Mutating an antibody Fv against nucleoid-associated protein ACD_44C00315G0010

The antibody covered a patch of the bacterial nucleoid-associated protein ACD_44C00315G0010 made up of a glycine- and alanine-rich loop, a neighbouring helix face of aliphatic side chains around a glutamate, and a polar edge.

Target sequence: MADMSNLMKQAQAMQGKLQEIQKQIENLNVTGIAGAGSVKIEITGRHKAKKVEIDDSLLTNKPVLEELICAAFDDAVSKIEKASQDHLRLLTSDFSPDKDK

Starting Fv: VH: EVQLQESGPSLVKPSQTLSLTCSVTGDSVTSRQWSWIRKFPGNKLEYMGYISSSGSTYYHPSLKSRISITRDTSKNQHYLQLSSVTTEDTATYYCANKANGYWGEGTLVTVSA VL: DIVLTQSPATLSVTPGDSVSLSCRASQSVGTLLHWYQQKSHESPRLLIKYADTLLSGIPSRFSGSGSGTDFTLSINSVETEDFGMYFCQQSLFLPVTFGGGTKLEIK

A model of the two together, with the target as the first chain:
């Protein structure tokens, strides 16, 4: 019974840290870039687009522009995924039994 | 119509900083993205980085600790600085309008004692 | 980094021959593949952008094709001014990368 009470406390602490990390991830802000800088898309960890920059020369080339928008968005999502993994890695380190390894 | 001209020293000693100027005519330095590219002996091309119309920069990861790209709007110029050079930095340096646009004539920089 | 592999490394031809130069990307670059020509003692000159779009002032004997990972530059009836180095460049992903080049030389 004492072991069950300790597991409950550990579960509650984990839940609190997960909520904090979710909040940090939602507040991330990244810029995805494609076409050597000709398309840039800024998004948040909540997947909201904040800013789009498009080089004027692309405005007369719809297929290339569409391709670059997709690539810039994919780059932005990859950056969010990387930062999310880094935040989660810190959490698992906090609960790891390993010390001095 | 748009012309790019690189200038700077042709010989730089190891450990010094390589400084090059790109003079722009026929366009404003703030209206376009400007890049630096270098060509090593043996015909290998390396994209070094850019400065955007807003002034933001991108640097190749292998150079990020040694490279600076800046501009001076009053002189209509942009600049490359590469610190702590070695003989491996011997190359022809080009400035360019966008990554796939106009290139300057290039300037050979030799790093030698 | 996206690796661009150009083949052949050297292509020896007689003026009047038609040739194809290959560029293969290590992963898809969509249509963001560009072709440059560089003659001795000159700066690179952009010939073709976005895989198949010929720049103004470039002779119509040059053409480009491909998408994704496999790209071709074709020269129909090579002229003496065409000899030199040819590079492909991808601009979809940073860092921007170039191929190792194909030397087009007279047989």
């Amino acid at each position: 019974m004492a072991d069950m009470s300790n597991l409950m406390k550990q579960a509650q602490a984990m839940q609190g840290k997960l909520q904090e990390i979710q909040k940090q991830i939602e507040n991330l802000n990244v810029t995805g870039i494609a076409g050597a800088g000709s398309v840039k898309i800024e998004i948040t960890g909540r997947h909201k687009a904040k800013k789009v920059e498009i080089d004027d020369s692309l405005l007369t080339n719809k297929p290339v522009l569409e391709e670059l928008i997709c690539a810039a968005f994919d780059d932005a999502v990859s950056k969010i995924e990387k930062a999310s993994q880094d935040h989660l890695r810190l959490l698992t380190s906090d609960f790891s039994p390993d010390k001095d390894k | 119509e748009v012309q790019l001209q690189e200038s700077g020293p042709s010989l730089v000693k190891p450990s010094q900083t390589l400084s090059l100027t790109c003079s722009v005519t026929g366009d404003s330095v703030t209206s376009r993205q400007w890049s630096w590219i270098r060509k090593f002996p043996g015909n290998k091309l390396e994209y070094m980085g850019y400065i955007s119309s807003s002034g933001s920069t991108y640097y190749h990861p292998s150079l990020k600790s040694r490279i600076s790209i800046t501009r001076d709007t009053s002189k209509n110029q942009h600049y490359l600085q590469l610190s702590s050079v070695t003989t491996e930095d011997t190359a022809t340096y080009y400035c360019a309008n966008k990554a796939n646009g106009y290139w300057g004539e290039g300037t050979l920089v030799t790093v030698s004692a | 980094d996206i690796v661009l592999t150009q083949s052949p490394a050297t292509l020896s031809v007689t003026p009047g021959d038609s040739v194809s130069l290959s560029c293969r990307a290590s992963q898809s670059v969509g249509t963001l593949l560009h072709w440059y020509q560089q003659k001795s003692h000159e700066s690179p000159r952009l010939l073709i952008k976005y895989a198949d779009t010929l720049l103004s002032g470039i002779p119509s004997r040059f053409s480009g094709s491909g998408s994704g990972t496999d790209f071709t530059l074709s020269i129909n009836s090579v002229e003496t001014e065409d000899f030199g180095m040819y590079f492909c460049q991808q601009s979809l992903f940073l860092p921007v990368t170039f191929g190792g080049g194909t030397k087009l030389e007279i047989k």

Residues were numbered sequentially along each chain, not by an antibody scheme. All structures and outcomes here were computed predictions, not laboratory measurements.

At the start, light S91 and L92 in CDR-L3 made backbone-to-backbone hydrogen bonds with the target loop at G35 and A36, while light L94 and V96 rested against target A36. Heavy Q33 hydrogen-bonded to that alanine's backbone, and heavy Y50 lay on target G37. Along the helix, light T31 hydrogen-bonded to target E67, with light L32 and Y50 covering the nonpolar surface nearby. At the edge, heavy K98 formed a salt bridge with target D55 and a hydrogen bond with target S57.

1. The heavy Q33I and S53Y mutations sharply reduced predicted affinity relative to the starting design. Heavy Q33 had bonded to the backbone of target A36, which an isoleucine side chain cannot do, and heavy S53 had made no lasting contact. The variant could not be placed reliably on the target, so neither mutation could be singled out, and both were dropped.

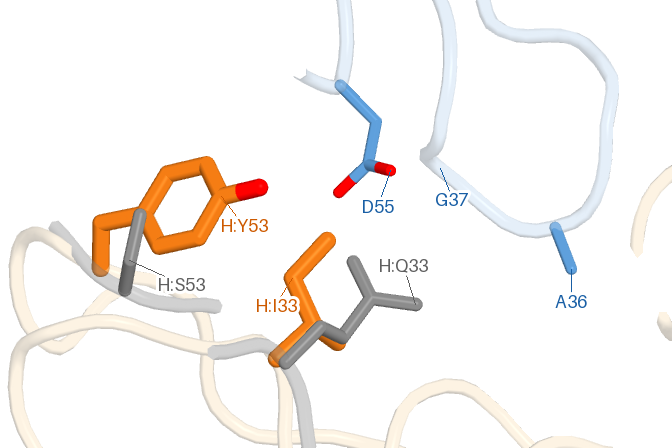
Heavy Q33I and S53Y overlaid on the earlier pose near target A36, G37 and D55, with old side chains gray, new ones orange and target residues blue. Throughout, dashed lines are the polar contacts of just the one model drawn; the discussion ignores those that don't recur across predictions.

2. With light T31K and V96I, predicted binding became much worse. Light T31 in CDR-L1 had held target E67 through both backbone and side chain, and light V96 had leaned on target A36. No dependable arrangement emerged. Despite its complementary charge, lysine may have been too long to replace a close hydroxyl bond, or isoleucine may have crowded the loop.

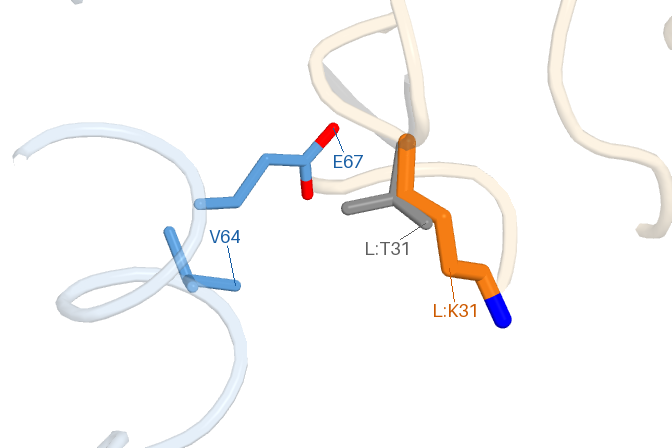
Light T31K overlaid on the earlier pose, beside target V64 and E67.

3. The Fv bearing light T31S and T53Q was predicted to engage the target more tightly than the starting design. Serine retained the hydroxyl and the hydrogen bonding to target E67. In CDR-L2, where light T53 had lacked a steady partner, the longer glutamine reached target N61 with a hydrogen bond. That bond plausibly helped, although the mutations were not separated and light V96 lost its contact with target A36. Both were carried forward.

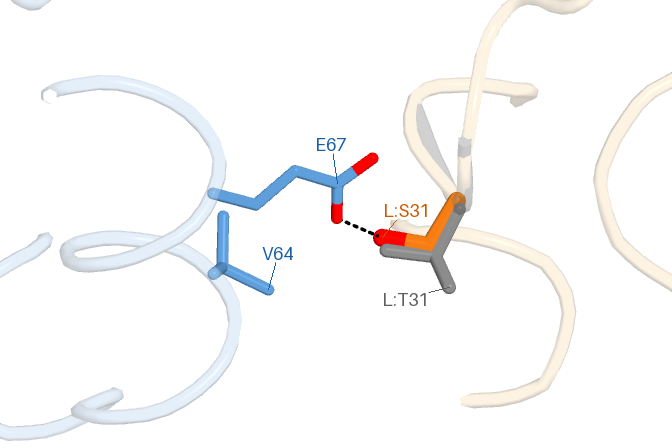
Light T31S with target V64 and E67.

4. After light L32W and S91Q, modelled binding fell far below that of the best design so far. Light L32 had sat against target E67 and L68, and the backbone of light S91 had paired with target G35 and A36. Both replacements were larger and may have prevented this close approach, but the prediction gave no trustworthy geometry to check.

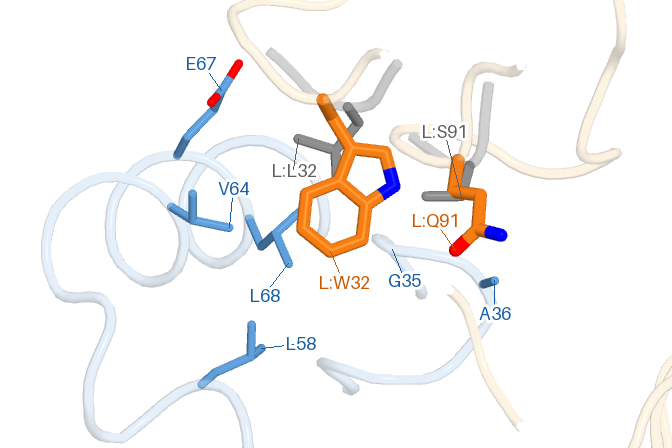
Light L32W and S91Q among target G35, A36, L58, V64, E67 and L68.

5. Heavy S54D and light Y50N were assessed, and the predicted verdict was a loss. Heavy S54 in CDR-H2 had only grazed target E53, and aspartate put a negative charge beside that glutamate. Light N50 still met target V64, though with a smaller side chain than tyrosine. Repulsion or poorer nonpolar cover may have outweighed a new hydrogen bond from heavy S52 to target K40.

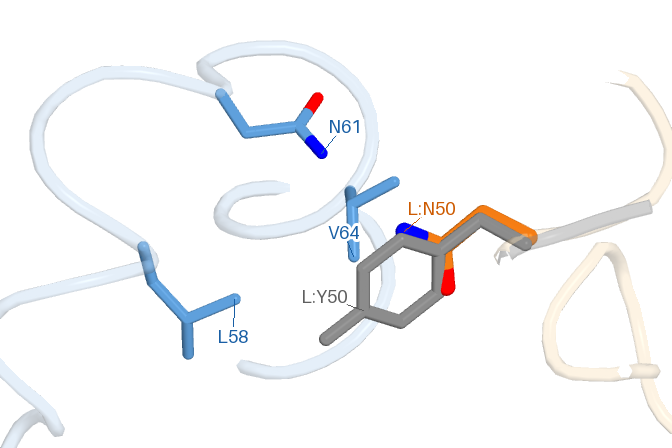
Light Y50N near target L58, N61 and V64.

6. For the heavy S53Y and light D52N variant, the computed result was weaker binding than the best design so far. Neither original residue had a steady contact, and light N52 gained none. The tyrosine lay against target E53 and hydrogen-bonded to it, but heavy S56 lost its bond to target K40, possibly an unfavorable trade within CDR-H2.

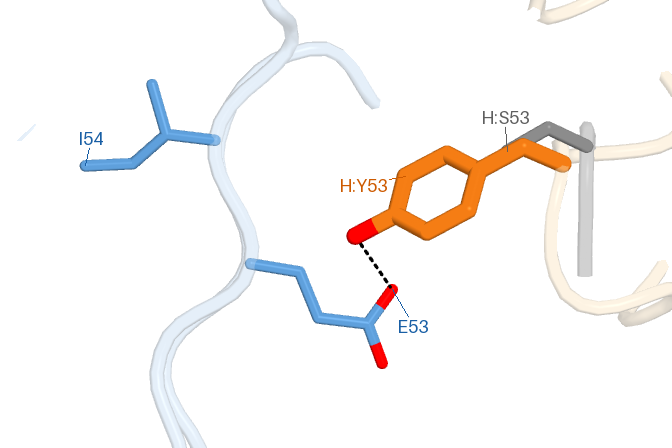
Heavy S53Y beside target E53 and I54.

7. The heavy S53Y and A99L mutations lowered predicted affinity. This time the tyrosine merely brushed target E53 and I54. In CDR-H3, heavy A99 had skimmed target A36, whereas leucine settled against target D55. Light V96 regained target A36, but light L94 lost it, and light L92 lost its backbone bond to target G35. A disturbed hold on the loop may have cost more than the new packing supplied.

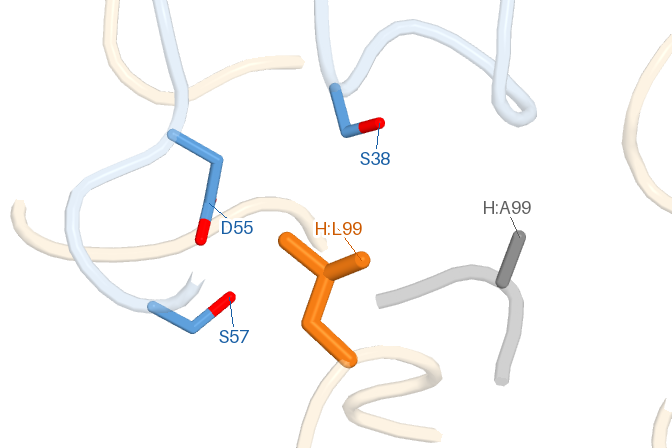
Heavy A99L near target S38, D55 and S57, with the old binder overlaid on the new pose.

8. With heavy S53Y and K98L, predicted binding worsened. The tyrosine rested on target E53. Heavy K98 had only a glancing contact with target D55 and S57 in the best design so far, and leucine found no steady partner. Heavy Q33 gained contacts with target G37 and K40, and heavy Y50 with target K40. However, the bonds from heavy S56 to target K40 and from light L92 to target G35 disappeared, and these perhaps mattered more.

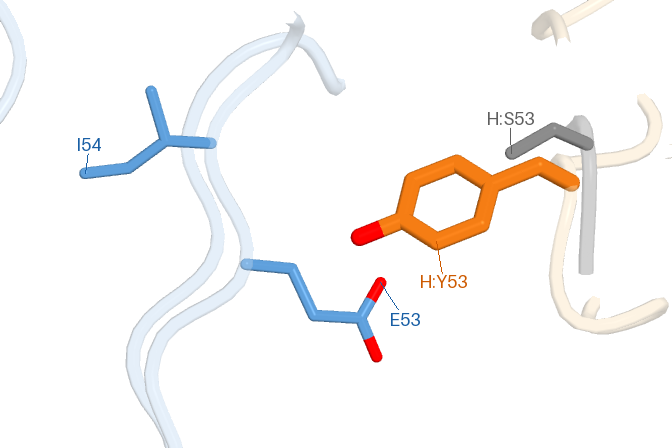
Heavy S53Y with target E53 and I54.

9. The Fv bearing heavy Y50M and light V29P was expected to bind far less tightly than the best design so far. The ring of heavy Y50 had covered target A36 and G37, while light V29 had scarcely reached target E67. The variant's placement was uncertain. Flexible methionine may have suited the exposed loop less well than a flat ring, or proline may have distorted CDR-L1.

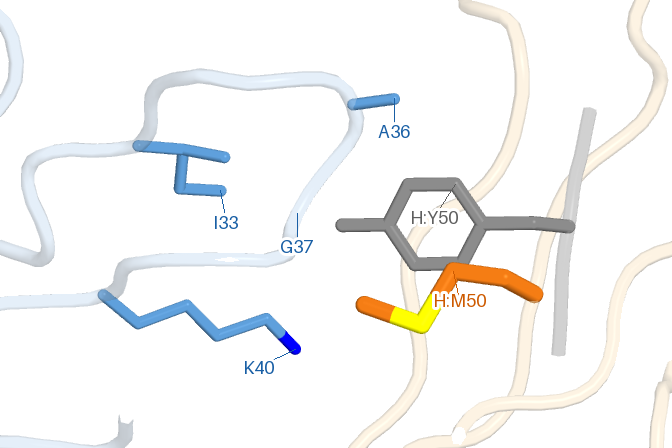
Heavy Y50M near target I33, A36, G37 and K40.

10. After heavy Y50D and light G30Y, modelled binding dropped steeply, leaving no reliable complex. Aspartate replaced the aromatic cover over target A36 and G37 with a short charged group, and tyrosine added bulk where light G30 had just grazed target E67. As in step 9, losing the heavy-chain ring was a plausible cause, confounded by a CDR-L1 mutation.

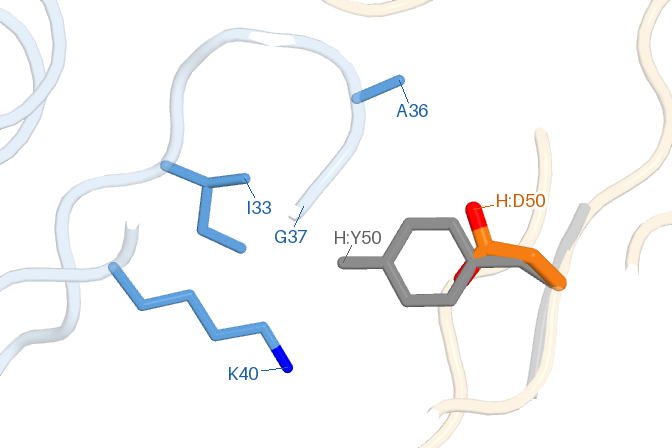
Heavy Y50D overlaid on the earlier pose, with target I33, A36, G37 and K40.

11. Light S31G and L94N received a predicted verdict of a large loss. Glycine removed the hydroxyl that had bonded to target E67, and asparagine put a polar amide where light L94 had nestled against target I33 and A36. The holds on both helix and loop could have suffered, though no clear binding mode remained to show it.

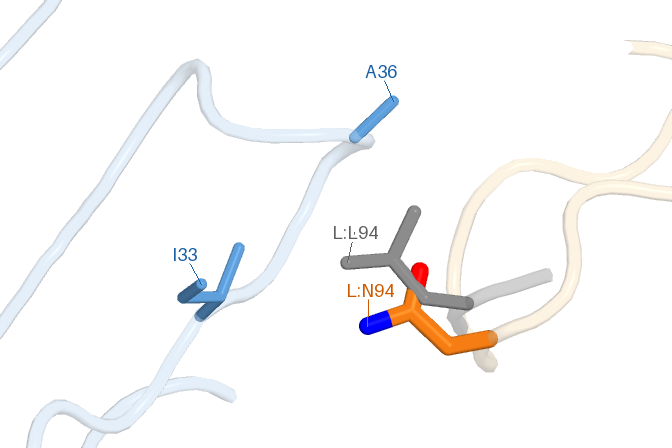
Light L94N overlaid on the earlier pose, beside target I33 and A36.

12. For the light G30N and L92V variant, computed binding was far weaker than for the best design so far. Light G30 had been at the fringe of target E67, and light L92 had bonded through its backbone to target G35. The new contacts could not be established. Replacing glycine or introducing a beta-branched valine can shift backbone preferences, which may have reshaped these loops.

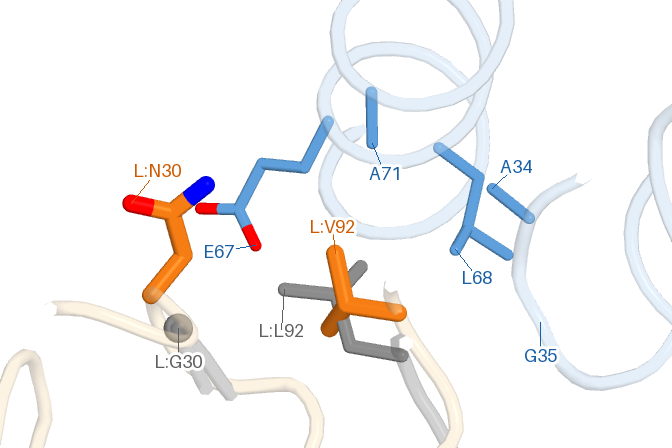
Light L92V and G30N among target A34, G35, E67, L68 and A71.

13. The light S31N and L94I mutations greatly reduced predicted affinity. Light S31 had bonded to target E67, and light L94 had covered target I33 and A36. Although the replacements stayed polar and nonpolar respectively, the Fv found no convincing position. Side-chain shape may have mattered, but the contacts did not explain so large a loss.

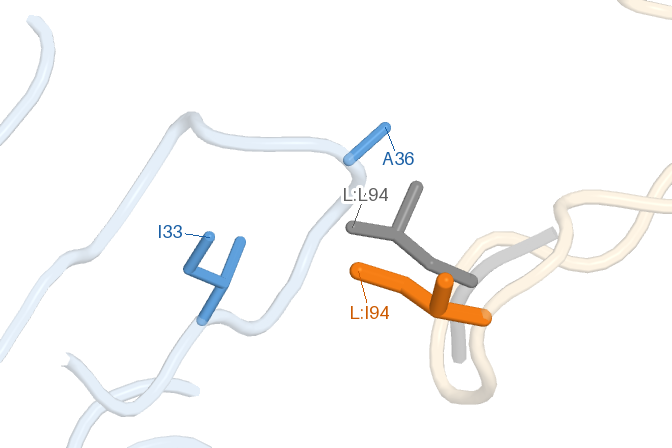
Light L94I overlaid on the earlier pose, with target I33 and A36.

14. The Fv bearing heavy Q33I and light L32I was predicted to bind more tightly than the best design so far. In CDR-H1, heavy I33 exchanged glutamine's bond to target A36 for packing against target G37, S38 and D55. Light I32 kept leucine's contacts with target E67 and L68. Light F93 gained target A71, and light V96 took over target A36 from light L94. Better packing around the loop was a reasonable explanation, and the glutamine bond removed in step 1 proved dispensable in this setting. Both mutations were kept.

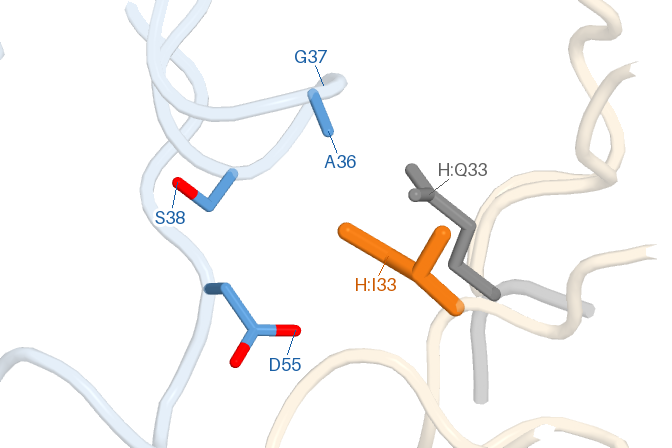
Heavy Q33I near target A36, G37, S38 and D55.

15. After heavy S54E and light F93P, modelled binding moved downward. Heavy S54 had lightly touched target E53, and light F93 had rested on target A71. The Fv now sat differently, with heavy E54 in a salt bridge to target R89 and light P93 just reaching target L28 and H87. The bridge thus belonged to another arrangement, perhaps adopted because proline altered CDR-L3 or glutamate was repelled by target E53.

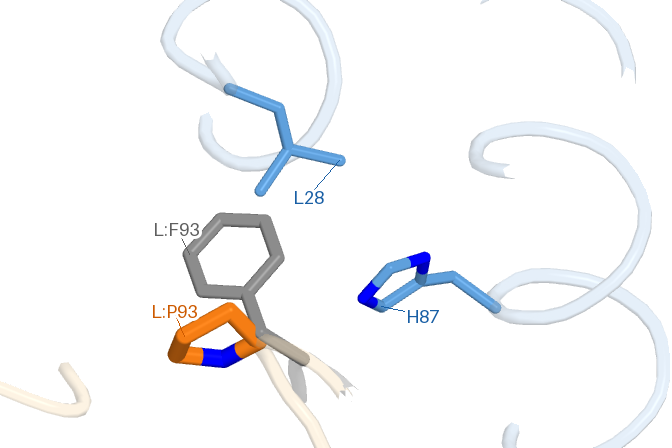
Light F93P near target L28 and H87, with the old binder overlaid on the new pose.

16. With heavy A99L and light Q53T, predicted binding held about level. Heavy A99 had faint contacts with target D55 and S57, and leucine made similarly faint ones with target G35, S38 and S57. The return to light T53 removed the bond to target N61. Either both effects were small or they cancelled, and the pair was not adopted.

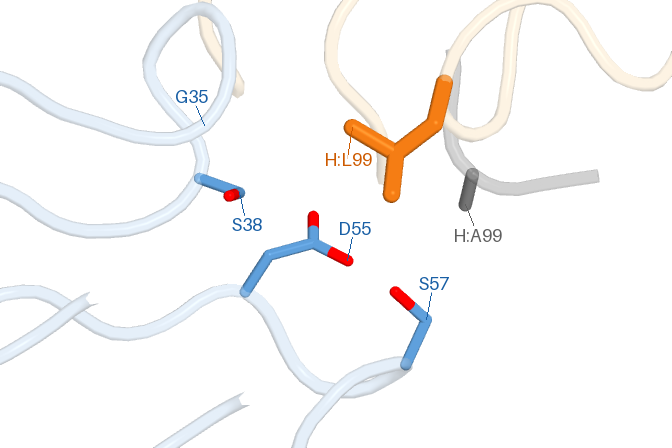
Heavy A99L with target G35, S38, D55 and S57.

17. Light S31R and Y50K were assessed, and the predicted verdict was a severe loss. Long cationic side chains replaced the serine bonded to target E67 and the ring lying on target V64, and the complex became poorly defined. As in step 2, positive charge near the glutamate seemed no substitute for close fit, although either mutation could have been responsible.

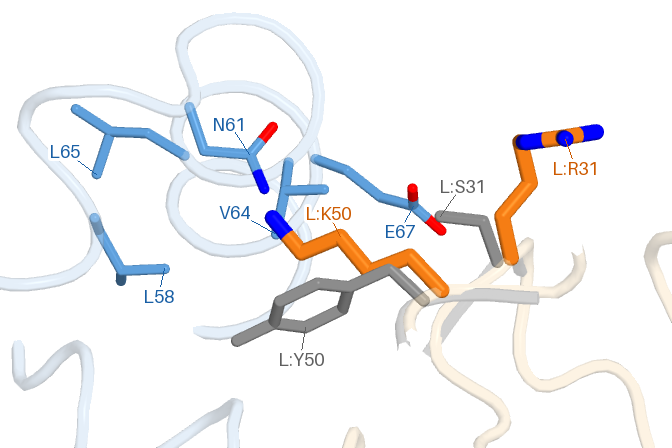
Light Y50K and S31R overlaid on the earlier pose, among target L58, N61, V64, L65 and E67.

18. For the heavy K98L and A99L variant, the computed result was a gain in binding over the best design so far. Heavy K98 had by then been leaning on target A36 without its initial salt bridge, and leucine there made no lasting contact. Heavy L99 pressed against target S38 and D55, where alanine had offered little, while heavy I33 let go of target S38. The firmer contact than in step 16 suggested that the adjacent leucines worked together, although light position 53 also differed. Both were kept.

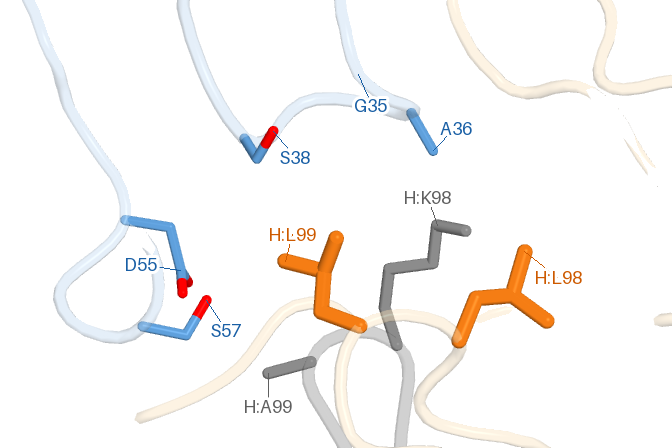
Heavy A99L and K98L near target G35, A36, S38, D55 and S57.

Step 18 gave the best design overall, carrying heavy Q33I, K98L and A99L with light T31S, L32I and T53Q. It was predicted to bind far better than the start, with a confidently modelled interface.

Final Fv: VH: EVQLQESGPSLVKPSQTLSLTCSVTGDSVTSRIWSWIRKFPGNKLEYMGYISSSGSTYYHPSLKSRISITRDTSKNQHYLQLSSVTTEDTATYYCANLLNGYWGEGTLVTVSA VL: DIVLTQSPATLSVTPGDSVSLSCRASQSVGSILHWYQQKSHESPRLLIKYADQLLSGIPSRFSGSGSGTDFTLSINSVETEDFGMYFCQQSLFLPVTFGGGTKLEIK

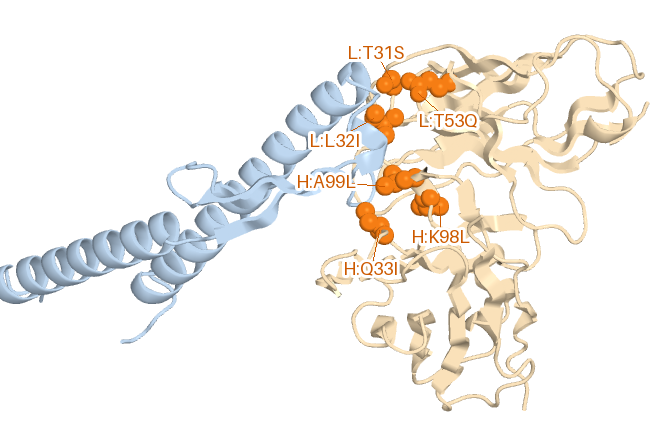
The whole final complex, with the target pale blue, the binder pale orange and side chains that differ from the start as orange spheres.

The predictions favored a close, largely nonpolar fit around the target loop. Light S91 and L92 supplied backbone hydrogen bonds there, aromatic heavy Y50 covered target A36 and G37, and aliphatic light L94, light V96 and heavy I33 met target I33, A36 and G37 respectively. Heavy L99 extended that surface to target S38 and D55.

On the helix, they favored a small hydroxyl side chain at light 31 for target E67, an aliphatic one at light 32 for target E67 and L68, and rings at light 50 for target V64 and light 93 for target A71 and D75. Neutral hydrogen bonds completed the rim, from light Q53 to target N61 and from heavy S56 to target K40.

The predictions disfavored variants with long cations at light 31, acids at heavy 54, tyrosine at heavy 53, loss of the ring at heavy 50, or replacements within CDR-L3. Because every step changed two residues, these were patterns across pairs, and all three heavy-chain mutations in the final design had first appeared in a pair that fared worse.